# Substitutions in a minibinder against an SCP2 domain-containing protein

The target is an SCP2 domain-containing protein from Candidatus Lokiarchaeota.

Target sequence: MSANMHSTDDREQKALKLLKETRILNIVRLANMLIDLFGLEEAFTKVGKRAGQEVEIYIPSLDGYLTFPLVAKKKNFECRAEKAKNPVATVVFNVKKEDVLKVMSNIIKSKANISGLAKLIPKFMTRKIKINGSLFAALTLVKILMIGKNDIYN

Starting binder sequence: MKKKGKKGPSEEFKDLIQDVRKRIDRELDRVHKILKKIRKNPDDKKKPKPVTPDDIEKAFEALEKVFERNEKELVEIEKKLKSE

Backbone model:
Amino acid sequence: MSANMHSTDDREQKALKLLKETRILNIVRLANMLIDLFGLEEAFTKVGKRAGQEVEIYIPSLDGYLTFPLVAKKKNFECRAEKAKNPVATVVFNVKKEDVLKVMSNIIKSKANISGLAKLIPKFMTRKIKINGSLFAALTLVKILMIGKNDIYN
Amino acid sequence: MKKKGKKGPSEEFKDLIQDVRKRIDRELDRVHKILKKIRKNPDDKKKPKPVTPDDIEKAFEALEKVFERNEKELVEIEKKLKSE
Repeated sequence: MSANMHSTDDREQKALKLLKETRILNIVRLANMLIDLFGLEEAFTKVGKRAGQEVEIYIPSLDGYLTFPLVAKKKNFECRAEKAKNPVATVVFNVKKEDVLKVMSNIIKSKANISGLAKLIPKFMTRKIKINGSLFAALTLVKILMIGKNDIYN
Repeated sequence: MKKKGKKGPSEEFKDLIQDVRKRIDRELDRVHKILKKIRKNPDDKKKPKPVTPDDIEKAFEALEKVFERNEKELVEIEKKLKSE
């Protein structure tokens, strides 16, 4: 019984870890597909002073991280499913795990104009989005992500 | 002798999760290929075509279906794991 219970607990922990990794990987794949969909790889190459820095997004409901390297030299951008080693900013995206895609879809489909940054200000001031660390680095990432959206919906 | 043909509970859950991962990979790869096809310029020397709102609607419709189905499956696996 005791050995059986110990073996079952170890198996459960490994399966739960795999579930967690699967959810995180799904969100990172979504992020990379959205970068490709919006054609953002060119926008990331124009980051300038932020090249080599990393901004992470933490989703508490998934206990998962998306790390965005701010890249100046590579044409291929890749978001990673891991906590940044030395993030210059952490953006906490506090939404329910089942609502992540719906929230992203609503933001993208909202037909924000060239002044789309004004529309983002309420979301930074809400309890859903918090920014820890360099505000300018986090806003640089937001600006890059909004460039593709503005081009499409304007 | 309960052997290779019958797996223990942790290997069954591992297999289920890996099957979900493989299906997600295939579905996302299909959506990604559709995106690349829409953006492909007939003249290979030109930049990819810009994405249109219709392209976004198609991509999000497909992605929402993929993630909703897969989240349901992961929730069911999680419930089953916790009940055992």

All structures and binding outcomes described here come from computation rather than experiment.

## Arg21→Tyr

Arg21→Tyr, in the binder's first helix, ranks lower than the starting design, which remains the template. Arginine forms a salt bridge with target Glu21 and a hydrogen bond to Thr22. Tyrosine cannot supply that charge, a plausible cause, although the mutant has no reliable pose to inspect.

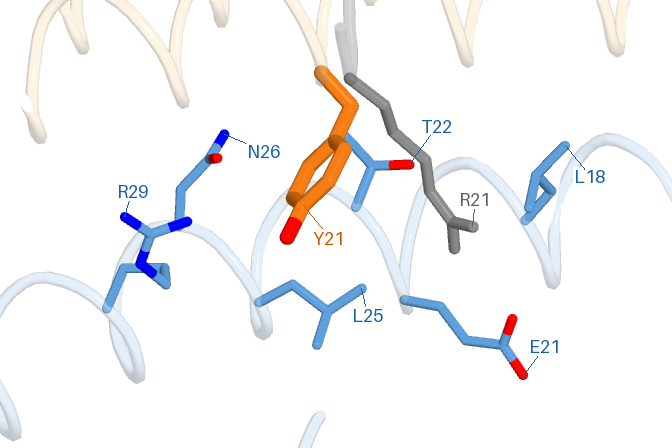
Arg21→Tyr near target Glu21 and Thr22, with the old side chain gray, the new one orange and target residues blue. Here and below, any dashes link polar atoms that lie close in one sampled model; the description keeps to bonds found in a majority of the models.

## Glu71→Tyr

Predicted binding is weaker with Glu71→Tyr, in the second helix. Glutamate pairs with target Arg23, whereas tyrosine is neutral and bulky. The mutant's pose is too uncertain to show which difference matters.

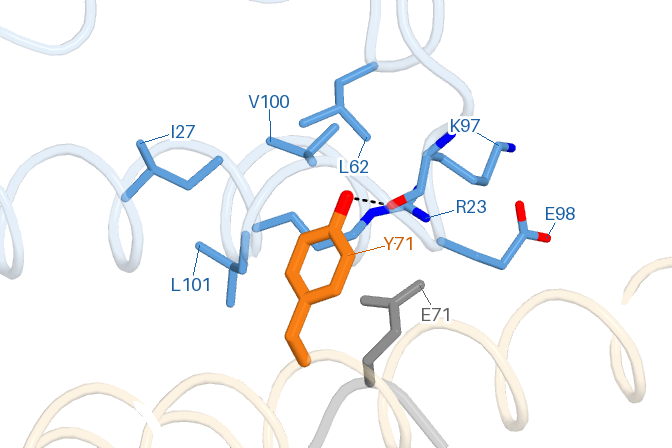
Glu71→Tyr near target Arg23, Lys97 and Leu101.

## Lys47→Asn and Glu64→Ser

Together, Lys47→Asn and Glu64→Ser leave the ranking essentially unchanged. Lys47, in the binder's loop, pairs with target Glu42, while second-helix Glu64 touches Leu101 and hydrogen-bonds to Ser105. Neither replacement makes a lasting contact, so these interactions appear dispensable.

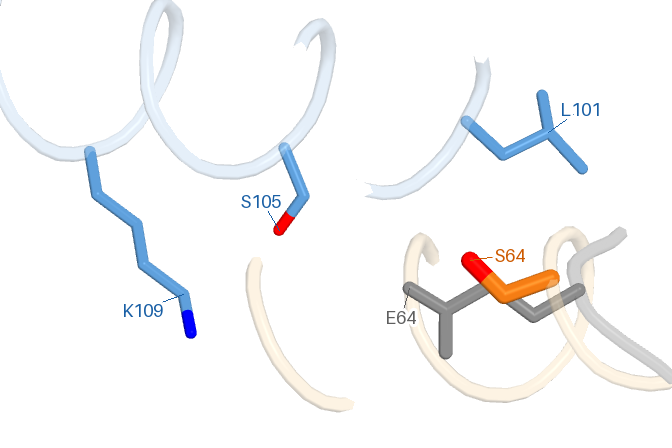
Glu64→Ser near target Leu101, Ser105 and Lys109.

## Arg39→Gly and Phe67→Asp

Combining Arg39→Gly with Phe67→Asp is computed to be unfavorable. First-helix Arg39 bonds to the side chain and backbone of target Asp36; second-helix Phe67 rests against Asn26, Leu30 and Leu101. Glycine can destabilize a helix, and a charge among leucines is costly, so either could contribute. No dependable pose emerges.

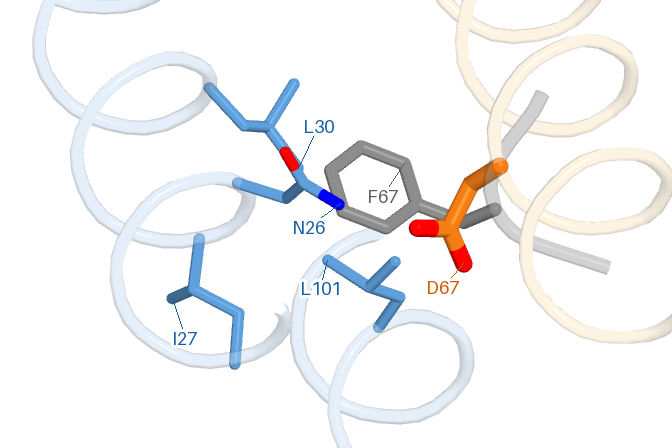
Phe67→Asp near target Asn26, Leu30 and Leu101.

## Glu71→Arg

Glu71→Arg ranks about level with the template and is not retained. The bridge to target Arg23 gives way to packing against Glu98, and binder Glu78 gains a bridge to target Lys97. The original ion pair thus seems replaceable, at least by another long, flexible, charged side chain.

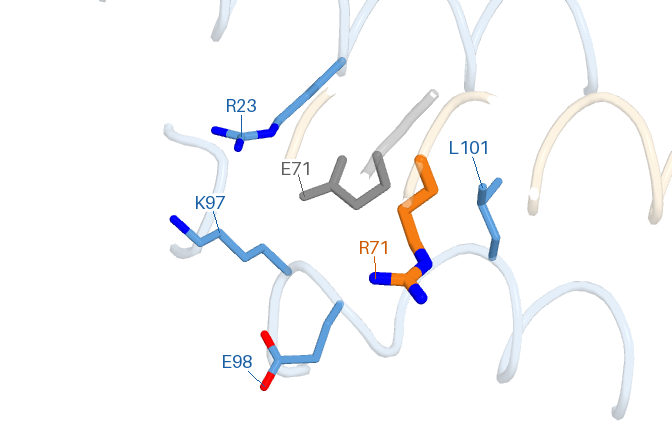
Glu71→Arg near target Arg23, Lys97 and Glu98.

## Ile56→Glu and Phe67→Leu

The mutant carrying Ile56→Glu and Phe67→Leu ranks higher and becomes the template. Both sites lie in the second helix. Glu56 keeps isoleucine's contact with target Phe38, loses Ile152 and adds a salt bridge to Lys149. Leu67 gives up target Asn26 but preserves the nonpolar packing on Leu30 and Leu101. The bridge between binder Glu78 and target Lys97 also appears. The two substitutions' contributions cannot be separated.

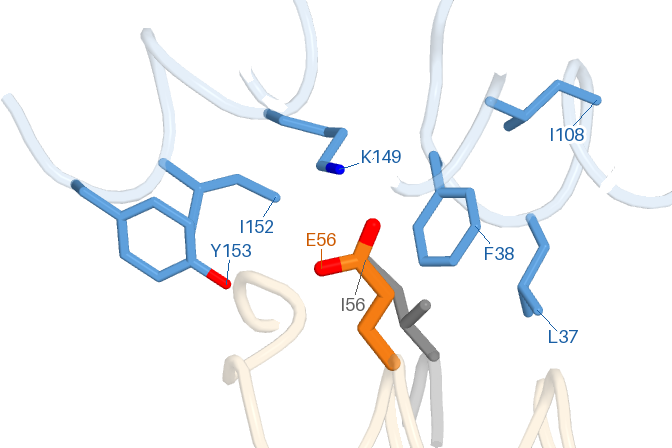
Ile56→Glu near target Phe38, Lys149 and Ile152.

## Ser10→Leu and Asp25→Phe

Predicted binding is much stronger with Ser10→Leu and Asp25→Phe, and both first-helix substitutions enter the template. Serine touches target Arg11, while leucine also reaches Lys14. Phe25 forfeits aspartate's salt bridge to target Arg29 but still lies against that residue. Arginine and lysine have long hydrocarbon stems, and covering them with nonpolar groups may be worth more than an exposed ion pair. Neither substitution can be credited alone.

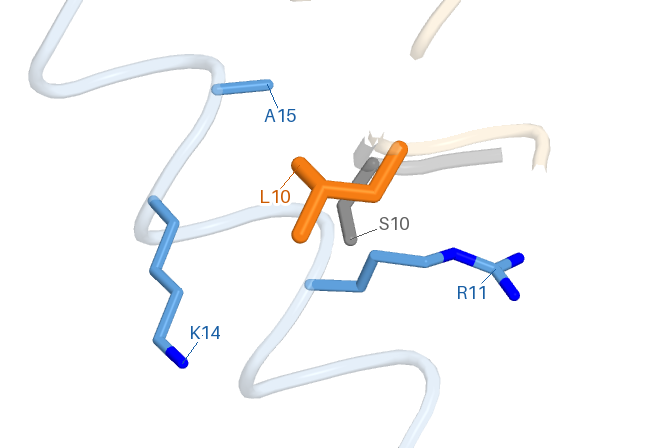
Ser10→Leu near target Arg11, Lys14 and Ala15.

## Phe25→Tyr and Glu68→Trp

Phe25→Tyr with Glu68→Trp is computed to be neutral, and the template stands. Tyrosine meets target Arg29 as phenylalanine does, suggesting that either ring serves. In the second helix, Trp68 packs on target Leu101, which glutamate only grazes, without evident benefit.

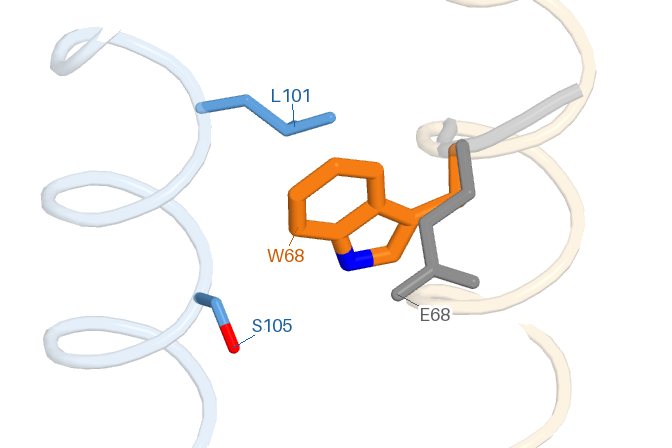
Glu68→Trp near target Leu101 and Ser105.

## Arg39→Leu and Leu63→Gly

Arg39→Leu with Leu63→Gly ranks lower. Leu39 trades a hydrogen bond to the backbone of target Leu37 for packing on Leu37 and Phe38. In the second helix, Leu63 contacts target Leu30, Met33 and Ile108, whereas glycine only brushes Leu30. The binder shifts position. Emptying a hydrophobic site is a plausible cause, though the lost arginine may also count.

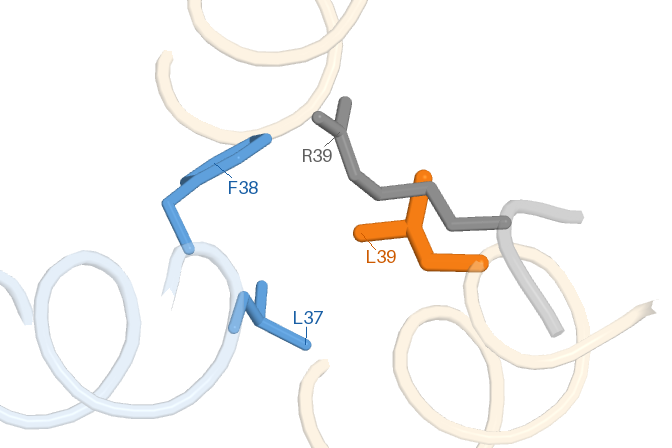
Arg39→Leu near target Leu37 and Phe38.

## Lys14→Gln and Phe60→Trp

The pairing of Lys14→Gln and Phe60→Trp is computed to be unfavorable. First-helix Gln14 keeps target Leu18 and adds Ala15; second-helix Trp60 keeps Phe38 and Ile108 and adds Leu34 and Leu37. However, binder Leu63 loses target Leu30, and binder Leu67 loses Met104. The larger ring may disturb its neighbors' fit, but it is not tested alone.

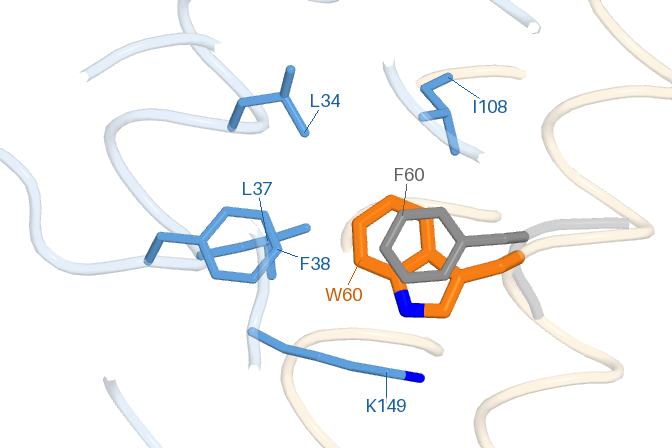
Phe60→Trp near target Leu34, Leu37, Phe38 and Ile108.

## Leu81→Val

Leu81→Val, near the end of the second helix, ranks higher and is carried forward. Valine touches the same target residues as leucine: Glu12, Ala15 and Leu16. Elsewhere, binder Phe13, Ile24 and Leu67 gain contacts while Phe60 and Leu63 lose some. A smaller side chain may let the helices settle differently, but the local contacts do not explain the gain.

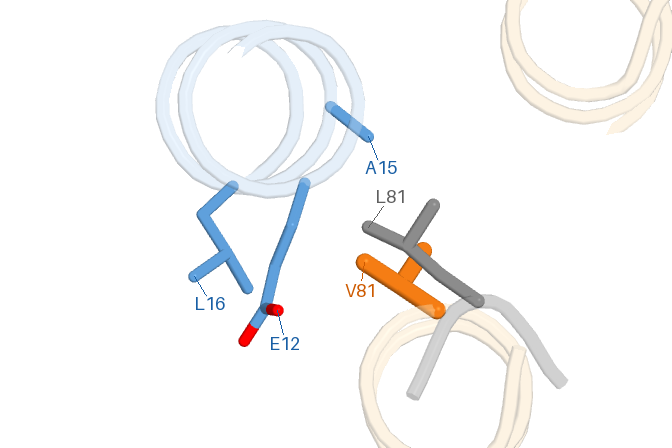
Leu81→Val near target Glu12, Ala15 and Leu16.

## Glu11→Asp and Glu71→Phe

With Glu11→Asp and Glu71→Phe, predicted binding is much weaker. First-helix Asp11 forms a bridge to target Arg11, where glutamate has no stable contact. Phe71 abandons the bridge to target Arg23 and leans on Leu101, while binder Leu10 and Phe13 lose target Ala15. The earlier tyrosine result casts suspicion on the ring at position 71.

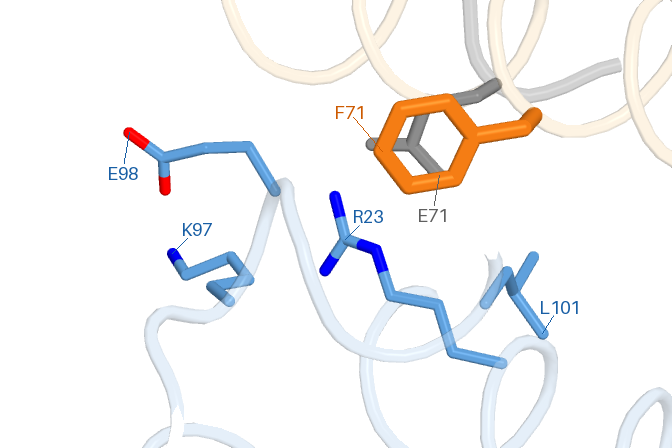
Glu71→Phe near target Arg23, Lys97, Glu98 and Leu101.

## Lys3→Glu and Glu68→Tyr

Lys3→Glu with Glu68→Tyr makes no appreciable difference to the ranking. Position 3, in the binder's N-terminal tail, holds no contact as either residue. Tyr68 gains packing on target Leu101, as tryptophan does, again without earning a place in the template.

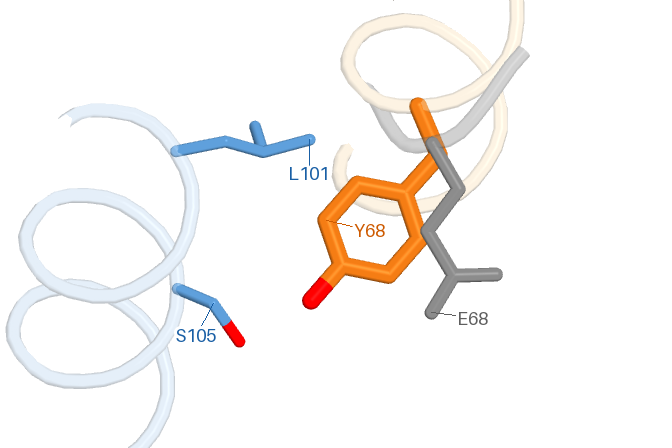
Glu68→Tyr near target Leu101 and Ser105.

## Lys3→Glu and Glu71→Phe

The mutant with Lys3→Glu and Glu71→Phe ranks far lower. Glu3 again has no steady partner. Phe71 packs against target Arg23, Lys97 and Leu101 in place of the salt bridge, and binder Asn70 loses its hydrogen bond to target Asn26. Phe71 is common to both large losses, suggesting that a rigid, uncharged ring suits this charged site poorly.

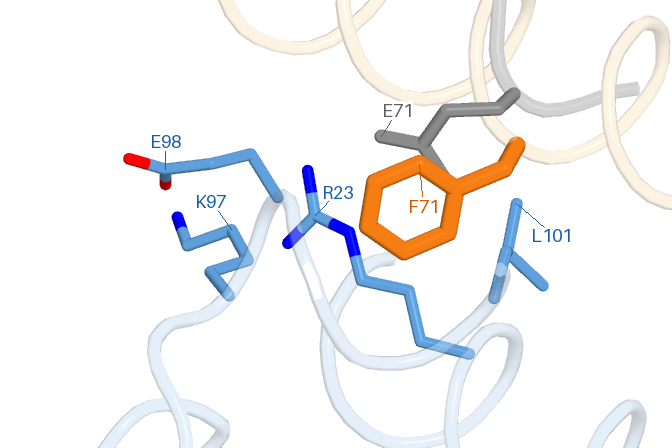
Glu71→Phe near target Arg23, Lys97 and Leu101.

## Glu68→Tyr

Alone, Glu68→Tyr is computed to be neutral. Neither side chain engages the target consistently here, so the earlier contact with target Leu101 looks incidental.

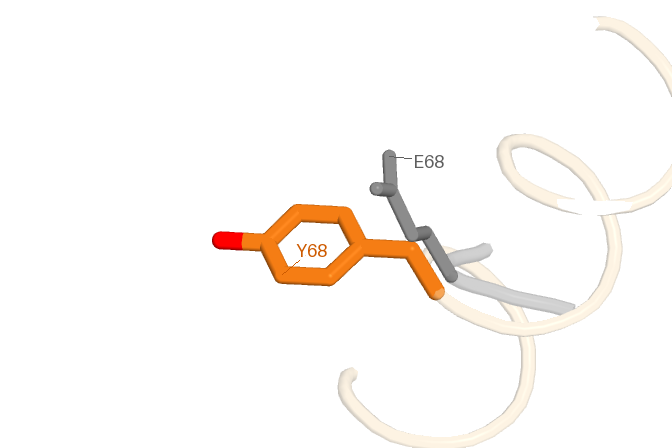
Glu68→Tyr, with no target residue close enough to draw.

## Lys3→Glu

Predicted binding is essentially unchanged by Lys3→Glu alone. The position makes no persistent contact with either charge, which further implicates Phe71 in the loss seen when the two are combined.

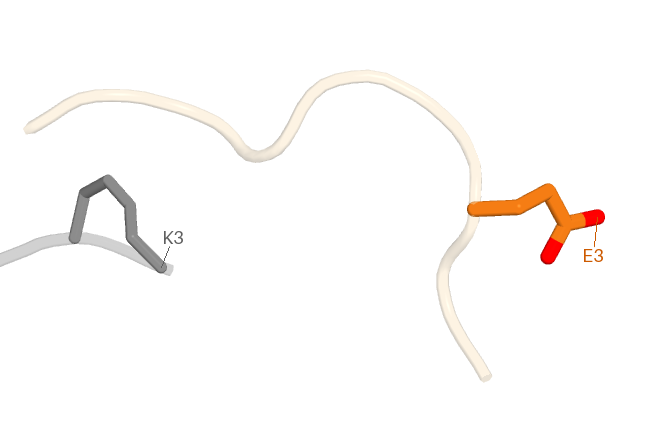
Lys3→Glu, with the old binder overlaid on the new pose and no target residue close enough to draw.

## Lys36→Ala and Glu64→Met

Lys36→Ala with Glu64→Met ranks alongside the template and is not adopted. First-helix Ala36 loses the bridge to target Asp36 and only skims Leu37. Met64 exchanges the bridge that glutamate now makes to target Lys109 for packing on Leu101. Both ion pairs seem expendable, although a bridge between binder Glu56 and target Lys149 reappears and may compensate.

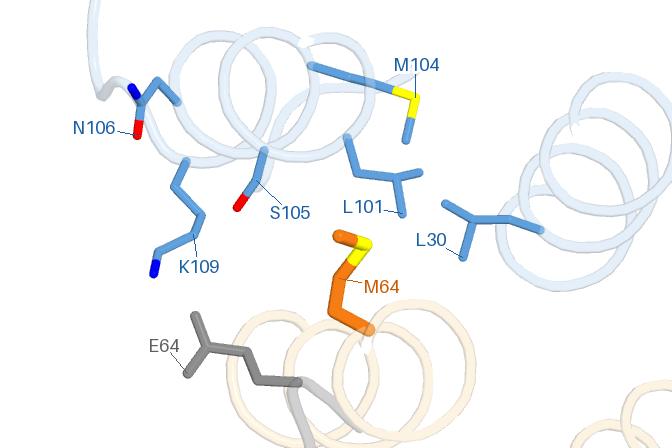
Glu64→Met near target Leu101, Ser105 and Lys109.

## Phe25→Gln and Glu56→Ile

Phe25→Gln combined with Glu56→Ile is computed to be strongly unfavorable. Gln25 still touches target Arg29 and adds a hydrogen bond to it. Ile56 packs on target Phe38 and Ile108, whereas the template's glutamate lies against Ile114. Binder Arg21 also loses its bridge to target Glu21. Both substitutions remove residues introduced in earlier gains, suggesting that Phe25, Glu56 or both matter.

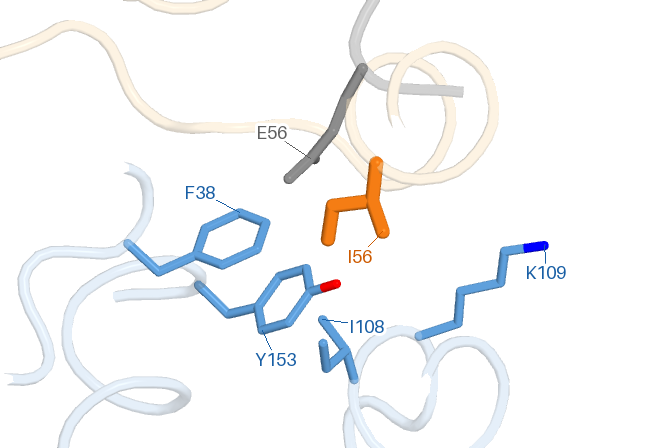
Glu56→Ile near target Phe38, Ile108 and Lys109, with the old binder overlaid on the new pose.

## His32→Ile and Glu64→Tyr

Predicted binding is far weaker for His32→Ile with Glu64→Tyr. First-helix His32 touches target Met33, Asp36 and Leu37 and hydrogen-bonds to Asp36; isoleucine retains only Met33. Tyr64 rests on target Ser105 instead of pairing with Lys109. Because mutants with serine or methionine at position 64 hold their rank, losing histidine is the likelier cause, though tyrosine's bulk cannot be excluded.

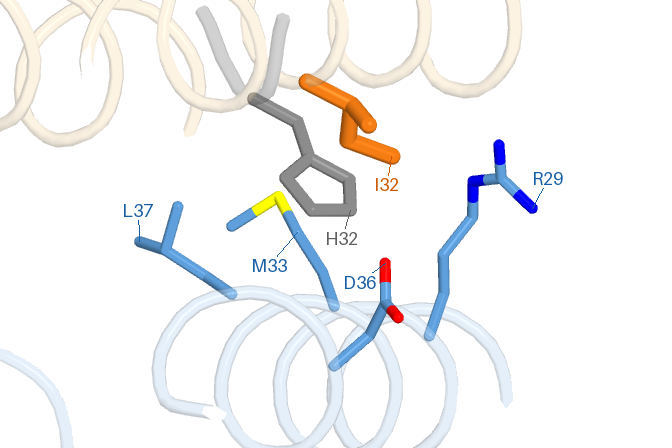
His32→Ile near target Met33, Asp36 and Leu37.

## The final design

The best design carries Ser10→Leu, Asp25→Phe, Ile56→Glu, Phe67→Leu and Leu81→Val. It ranks far above the start, and its interface is predicted with confidence.

Final binder sequence: MKKKGKKGPLEEFKDLIQDVRKRIFRELDRVHKILKKIRKNPDDKKKPKPVTPDDEEKAFEALEKVLERNEKELVEIEKKVKSE

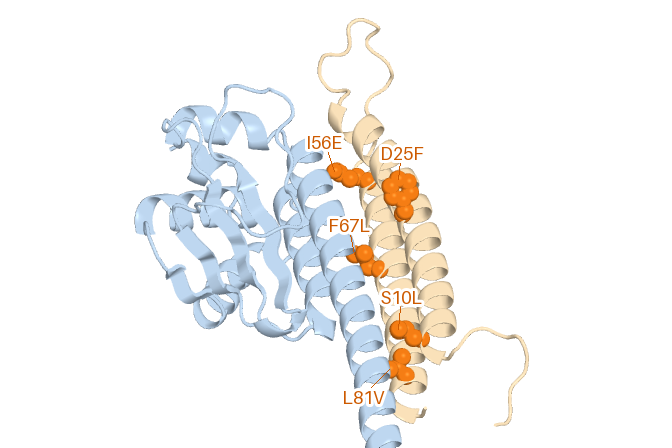
The final complex, with the target pale blue, the binder pale orange and side chains that differ from the start as orange spheres.

## What the target wants from a binder

The predictions favor two helices that combine nonpolar packing with selected polar contacts. On the binder's first helix, they favor Leu10 against target Lys14 and Ala15, and phenylalanine or tyrosine at position 25 against Arg29. Binder Arg21 is best kept beside target Glu21 and Thr22, and probably His32 beside Asp36.

On the second helix, the favored residues are Glu56 and Phe60 near target Ile114, Leu67 against Leu30 and Leu101, and a compact valine at position 81 against Ala15 and Leu16. Position 71, near target Arg23 and Glu98, accepts glutamate or arginine. Binder positions 3, 36, 47 and 68 appear tolerant, as does 64 toward serine or methionine.

The clearest things to avoid are aromatic rings at binder position 71 and tyrosine at 21. Glycine at 39 or 63, aspartate at 67 and tryptophan at 60 are also suspect, but, like most of the favored substitutions, they are tested only in pairs. Added contacts alone do not ensure stronger predicted binding.